Changes at a nanobody's interface with MafI family immunity protein

The target is MafI family immunity protein from Pseudomonas sp. M47T1, and the binder is a nanobody.

Target sequence: MTVYDKIVLTFGRKFEGRLLPEILEGAMNYVGHGEARLAFEILCDHIAEHDVVITLAEYNEAIILAEEMGSNFEELPFVYIRKNLVVD

Starting binder sequence: QVQLQESGGGLVQPGGSLRLSCAASGSTISIFLMGWYRQDPGKGRELVALITKKGTKTYAGSVKGRFTISRDNAKNTVYLEMSSLKPEDTAVYYCNAQRLTLNGDLEGFWGQGTQVTVSS

This is the structural model for those sequences.
């Protein structure tokens, strides 16, 4: 298990109660197959598609993870995710 | 331990320009996601712009095309160049530095803020 495996699982657990368990588990199962980046990218798609309300800290963590794991920012739905930020 | 100090705020006419600076001490900014946020009285803090360690920039829709974030790691400073300023841009502007630790914890630091007022 890499450090990103643990970080992505921990990040995903924050969305328990905001995403249906089956949807969340479907994304997070990719971590166990060595696909932490894919799991993260699928999770971001679900957050956008289901209009999940997220915190500013969660949004910033997602930006950092995207860069650390080499995701393409333009292919991720950050514009849509940002619409549902809880501001302080 | 990072300390952030904003400067460059002030009173400006609509359509005017300002350049905000955020000087960091205590650590290099090269390891941080850097950002600018703003807060109106009585409202929550709004994301304005982010710049990643590798230089990828993201903007709020309301400022895209008018504001530019940049970083100068050698000077340990982040900038926000603001043009075509509108009364709606009036706010306290905060600099922020964030990173993930090896344990996956989000570590973040805030500046004290600088006032920008756009008024005729």

Structures and outcomes alike are computed, not measured: each change in binding is a structure prediction model's judgment of the variant's interface. Residues are numbered sequentially along each chain shown.

The starting design is the first running best. A variant carries T58Q in CDR2 and L106Y in CDR3. How does it compare?

Result: it is a better predicted binder, and both swaps are carried forward. The binder's T58 only grazes the target's Y59 and R82, whereas Q58 hydrogen-bonds to both and rests against I63. At 106, leucine touches the target's A57, while tyrosine lies against E61 and I64. A likely reason is that the longer, polar glutamine can reach partners threonine cannot, but the swaps came together, so neither earns the credit alone.

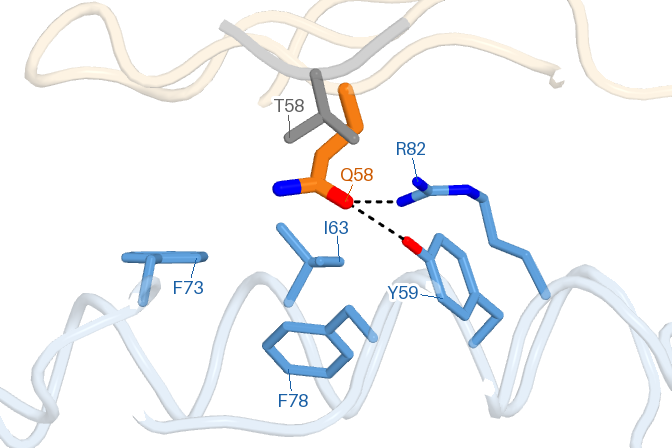
Close-up of T58Q near the target's Y59, I63, F73, F78 and R82, with the old side chain in gray, the new one in orange and the target's residues in blue. These views use one predicted model apiece and draw its polar contacts as dashes; the text counts only contacts that most of the models share.

Next, L33I in CDR1 is combined with Y106V in CDR3. What do these two swaps do to the running best?

Result: they are predicted to be strongly deleterious, and the running best stays as it was. Before the change, the binder's L33 nestles against the target's N60, I63 and I64, and Y106 covers E61 and I64. Afterwards the model settles on no reliable placement, so there are no new contacts to interpret. Valine is smaller than tyrosine and lacks its ring, which may matter, but the contacts cannot separate the two swaps.

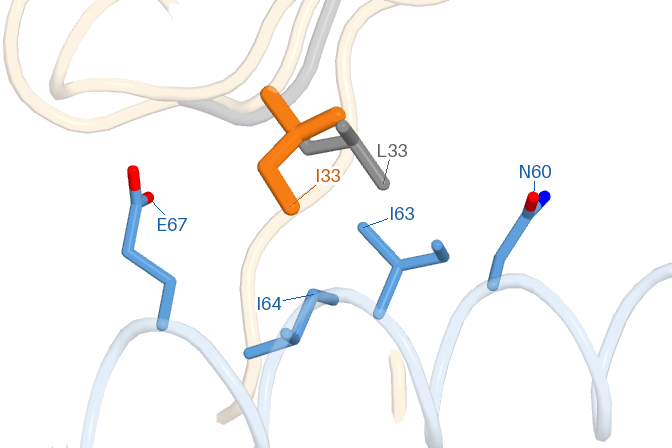
Close-up of L33I, with the target's N60, I63, I64 and E67.

Now T56I in CDR2 is paired with L102E in CDR3. Does the running best gain or lose?

Result: this variant is a better predicted binder, and both swaps join the running best. The binder's residue 56 meets the target's F73 before and after, but isoleucine offers that aromatic ring a greasier surface than threonine, a plausible source of the gain. L102 has no steady partner, and E102 comes only marginally near V3. The share owed to each swap remains open.

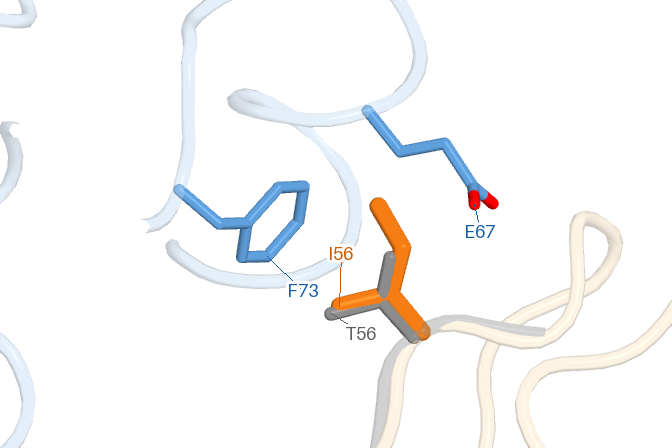
Close-up of T56I, with the target's E67 and F73.

Two CDR2 positions change together: T52I and K54D. What follows?

Result: the pair makes a far poorer predicted binder and is dropped. In the running best, the binder's T52 hydrogen-bonds to the target's E67, and K54 lies along the same residue while its backbone hydrogen-bonds to it. I52 keeps contact with E67 and adds F73, but loses the hydrogen bond. D54 keeps the backbone bond yet sets a negative charge near the negative E67. That repulsion probably hurts, though the lost T52 bond may contribute too.

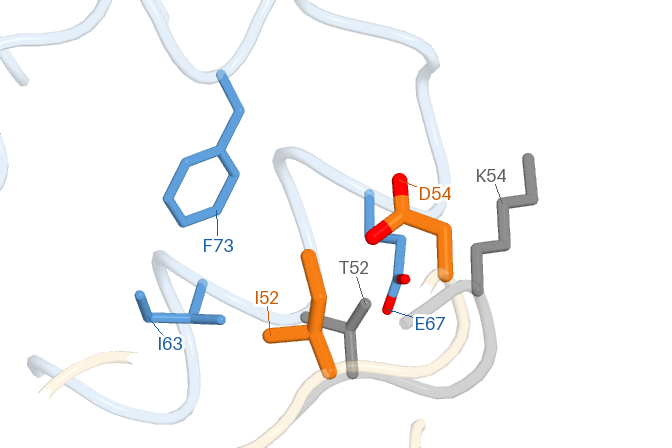
Close-up of T52I and K54D, with the target's I63, E67 and F73.

Consider L50N in CDR2 together with Y106H in CDR3. Is the running best improved?

Result: no, the variant is a much poorer predicted binder, and neither swap is kept. The binder's L50 sits against the target's Y59; N50 makes only faint contact with Y59 and N60. H106 touches A57 instead of E61 and I64. Nearby, the binder's L100 picks up E61 and I64, but this does not rescue the variant. Asparagine is more polar than leucine and so suits an aromatic neighbor less well, a likely part of the loss, with the histidine's share unknown.

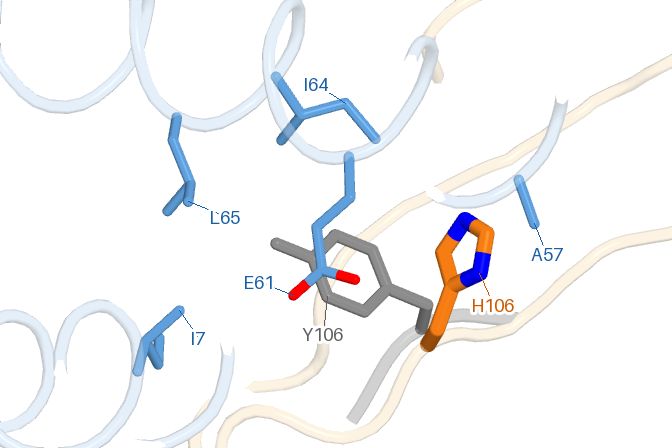
Close-up of Y106H, with the target's I7, A57, E61, I64 and L65.

Y106H appears again, this time beside L100D, also in CDR3. What does the model make of it?

Result: the combination is predicted to be severely deleterious, so the running best is unchanged. The binder's L100 rests on the target's I7. D100 still does, but its negative charge now lies close to the negative E61. H106 keeps its contact with E61 and loses I64. Charge repulsion at 100 is a reasonable explanation, although the histidine swap prevents a clean assignment.

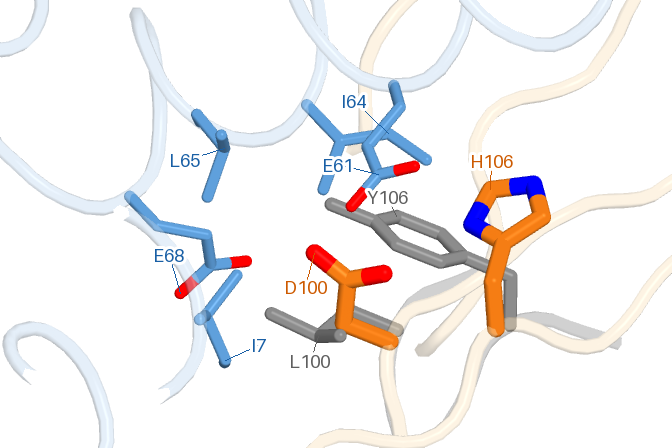
Close-up of L100D and Y106H, with the target's I7, E61, I64, L65 and E68.

Position 33 in CDR1 returns with L33E, accompanied by R99K in CDR3. Better, worse or the same?

Result: far worse as a predicted binder, and both swaps are set aside. The binder's L33 contacts the target's N60, I63 and I64; E33 keeps only I64 and brings its negative charge near E67 and E68. R99 has a slight contact with I64 that K99 lacks. Placing an acid near two acids is the likeliest problem, but R99K is not ruled out as a contributor.

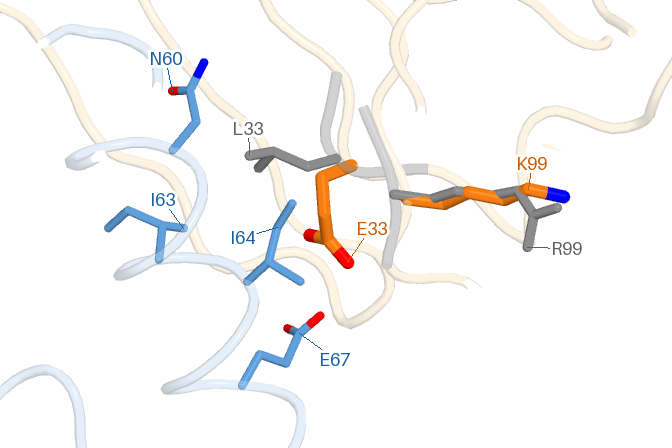
Close-up of L33E and R99K, with the target's N60, I63, I64 and E67.

A single swap follows: Y106R in CDR3. Can arginine replace tyrosine here?

Result: not according to the model, which rates this a far poorer predicted binder. The running best keeps Y106. There the tyrosine lies against the target's E61 and I64, while R106 touches A57 instead and forms no salt bridge with E61. The binder's Y59 also loses its backbone hydrogen bond to the target's R82. With only one edit, the loss belongs to this swap, and losing the aromatic surface is a plausible cause.

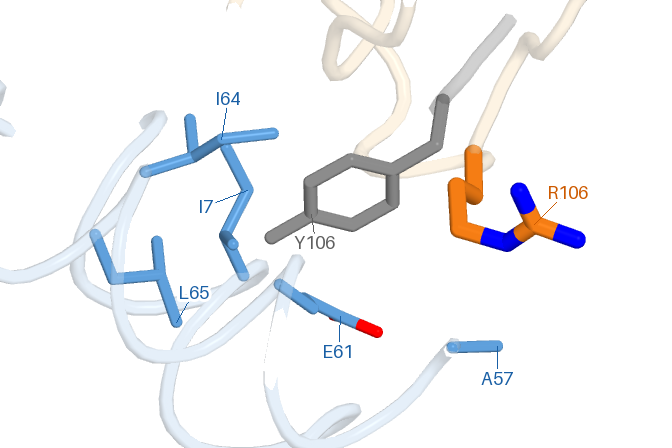
Close-up of Y106R, with the target's I7, A57, E61, I64 and L65.

Next come I29F in CDR1 and Q58D in CDR2. What is the effect?

Result: the pair is predicted to be neutral, and the running best stays as it was. Residue 29 of the binder has no steady target contact in either form. Q58 hydrogen-bonds to the target's Y59 and R82 and rests on I63. D58 keeps the bond to Y59, gains a salt bridge with R82 and gives up I63. An attraction between opposite charges may roughly balance the lost packing.

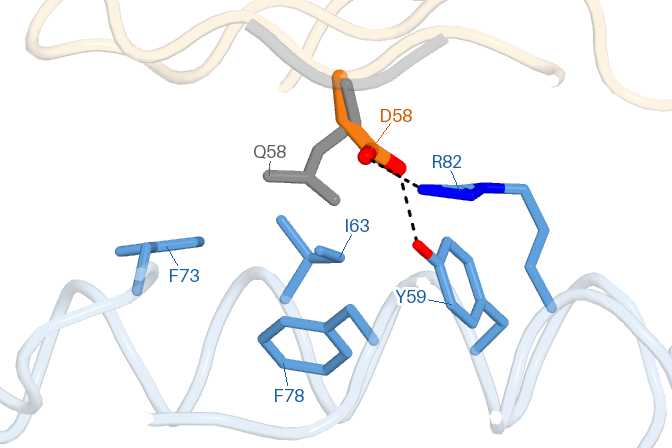
Close-up of Q58D, with the target's Y59, I63, F73, F78 and R82.

L33Y in CDR1 is now joined by N96L in CDR3. Where does this leave the running best?

Result: level with it, since the variant is about equal as a predicted binder, and neither swap is carried forward. The binder shifts on the target. Y33 contacts I64, E67 and E68 and hydrogen-bonds to E68, but leaves N60 and I63. L96 loses N96's slight touch on N60. The binder's Y37 also gives up its contacts with L56 and N60. Tyrosine's hydroxyl can bond to an acid, which may help offset these losses.

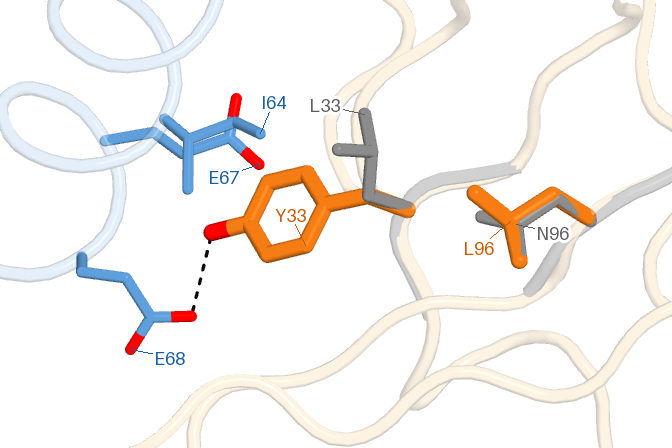
Close-up of L33Y and N96L, with the old binder laid onto the new pose and the target's I64, E67 and E68.

The same CDR1 position takes another aromatic residue in L33F, alongside R99K in CDR3. Does it also hold level?

Result: it does not; the variant is a far poorer predicted binder, and both swaps are dropped. F33 meets the target's I64, E67 and E68, much as tyrosine does, but makes no hydrogen bond. Elsewhere, the binder's L47 and L50 both lose the target's Y59, and K99 loses the faint touch on I64. Phenylalanine has no polar group to offer the acids, which may explain part of the drop, though the partner swaps differ between the two aromatic variants.

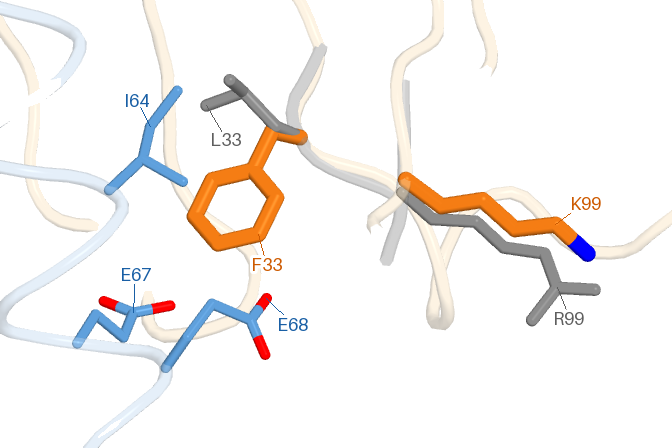
Close-up of L33F and R99K, with the old binder laid onto the new pose and the target's I64, E67 and E68.

One CDR3 residue is trimmed on its own: Q98A. What happens when the amide goes?

Result: the swap is predicted to be beneficial, and A98 enters the running best. This is despite a visible cost: the binder's Q98 hydrogen-bonds to the target's N60 and touches I64, whereas A98 only rests against N60. In exchange, the framework residues Y37 and R45 reach V87, and R45's backbone hydrogen-bonds to D88. The smaller side chain may allow this resettling, and no other edit shares the credit.

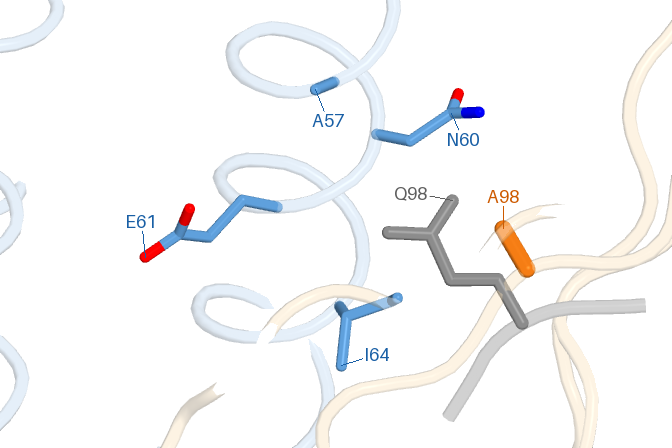
Close-up of Q98A, with the target's A57, N60, E61 and I64.

Two charged residues arrive together: Q58E in CDR2 and L100K in CDR3. Do they suit the target?

Result: the variant is a poorer predicted binder, and the running best is kept. E58 forms a salt bridge with the target's R82 but loses the hydrogen bond to Y59. K100 forms one with E61 but gives up leucine's contacts with I64 and L65. The new charge pairs evidently do not make up for what is lost; the missing greasy contact at 100 is a likely reason, not an isolated one.

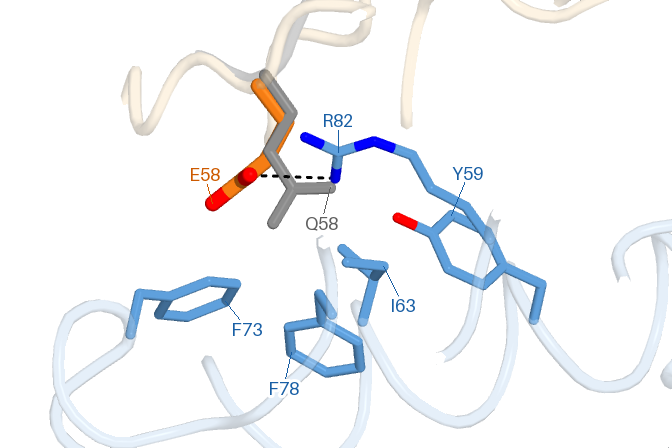
Close-up of Q58E, with the target's Y59, I63, F73, F78 and R82.

I56T in CDR2 restores the earlier threonine, while G104F in CDR3 adds a large aromatic. What is the net outcome?

Result: there is next to no change, as the model predicts a neutral effect, and neither swap is carried forward. T56 still contacts the target's F73, with less greasy surface than isoleucine. F104 rests on V3 and I7, where G104 has only a slight touch on I7. The added aromatic contact may cover for a loss at 56, but the pair cannot show this.

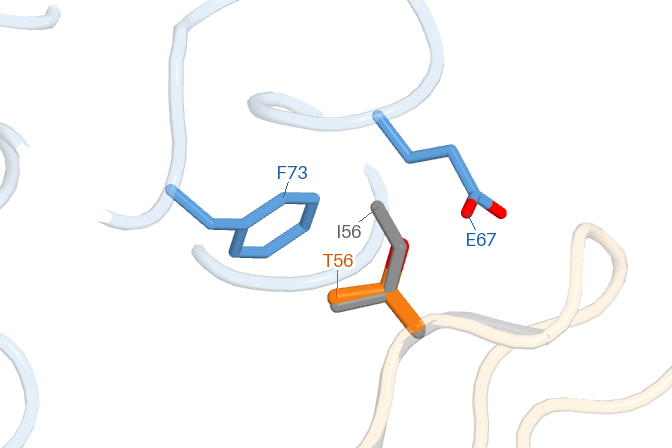
Close-up of I56T, with the target's E67 and F73.

The largest side chain goes in at position 33, L33W in CDR1, with Y106H in CDR3. Can the interface take both?

Result: the model says no, rating the variant a much poorer predicted binder, and both swaps are rejected. In the running best, L33 contacts the target's N60, I63 and I64, while Y106 touches A57 and N60 and hydrogen-bonds to N60. The variant yields no trustworthy arrangement, so its contacts explain nothing. Tryptophan's bulk may be hard to fit where leucine sits, but histidine may be equally to blame.

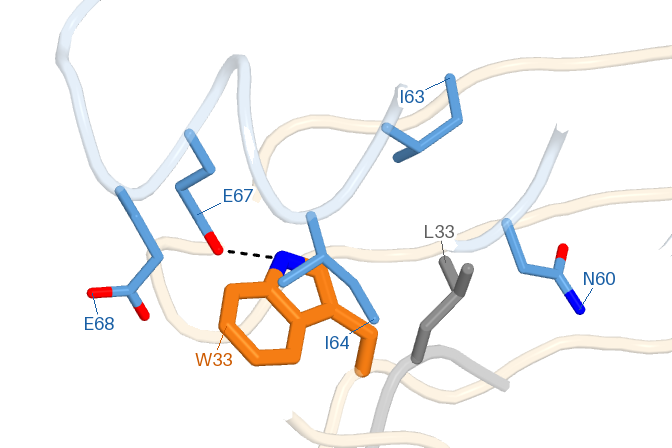
Close-up of L33W, with the target's N60, I63, I64, E67 and E68.

Finally, two CDR3 swaps are made together: N96G and R99K. Are they tolerated?

Result: only poorly, as this is a poorer predicted binder, and the running best stands. The direct changes are small: G96 loses N96's faint contacts with the target's L56 and N60, and K99 grazes I64 just as R99 does. The larger change lies in the framework, where R45 loses its backbone hydrogen bond and its salt bridge to D88. Losing that charge pair may account for the drop, but why these swaps cause it is unclear.

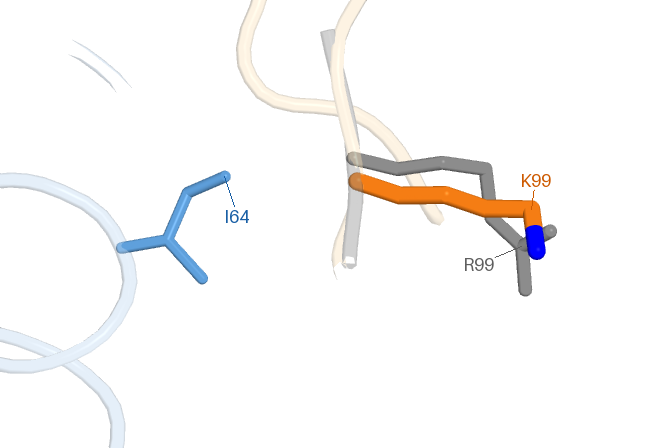
Close-up of R99K, with the target's I64.

The overall best is therefore the starting design with T56I, T58Q, Q98A, L102E and L106Y, a far better predicted binder than the start.

Final binder sequence: QVQLQESGGGLVQPGGSLRLSCAASGSTISIFLMGWYRQDPGKGRELVALITKKGIKQYAGSVKGRFTISRDNAKNTVYLEMSSLKPEDTAVYYCNAARLTENGDYEGFWGQGTQVTVSS

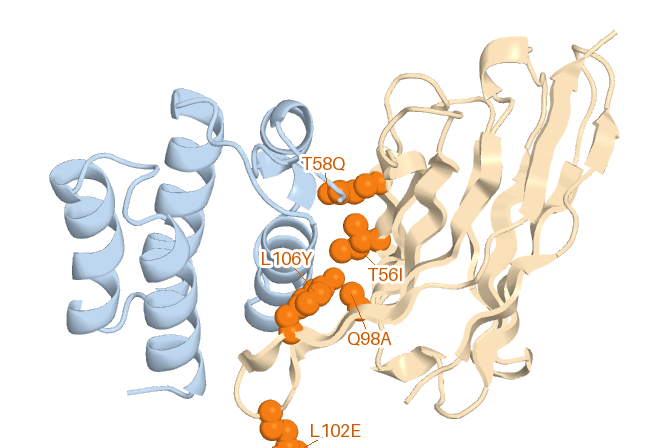
The whole final complex, with the target in pale blue, the binder in pale orange and the side chains that differ from the start as orange spheres.

What does this target want from a binder? The predictions favor greasy side chains at the binder's positions 33, 50 and 100, facing the target's N60, I63 and I64, its Y59, and its E61, I64 and L65 respectively. Leucine serves at all three. At 33, only tyrosine held level; isoleucine, phenylalanine, tryptophan and glutamate all fell far behind, though always with a second swap. Polar or charged replacements at 50 and 100 also lost, again in company.

Position 106 favors tyrosine. Arginine alone is strongly unfavorable there, and the variants with valine or histidine fared as badly. Position 98 favors a small residue, with alanine's gain over glutamine cleanly isolated. Position 56 favors a side chain that can rest on F73; isoleucine is in the best design, but its edge over threonine is unproven. Position 58 favors a polar group that can reach Y59 and R82: glutamine works, and aspartate held level.

The target's E67 and E68 favor hydrogen-bonding or positive partners, supplied by the binder's T52, K53 and K54, while R45 in the framework pairs with D88. The clearest thing to avoid is negative charge near E61, E67 or E68: every variant that put it there fell far behind, though never as a lone swap. A new salt bridge is not enough by itself if it costs greasy contact.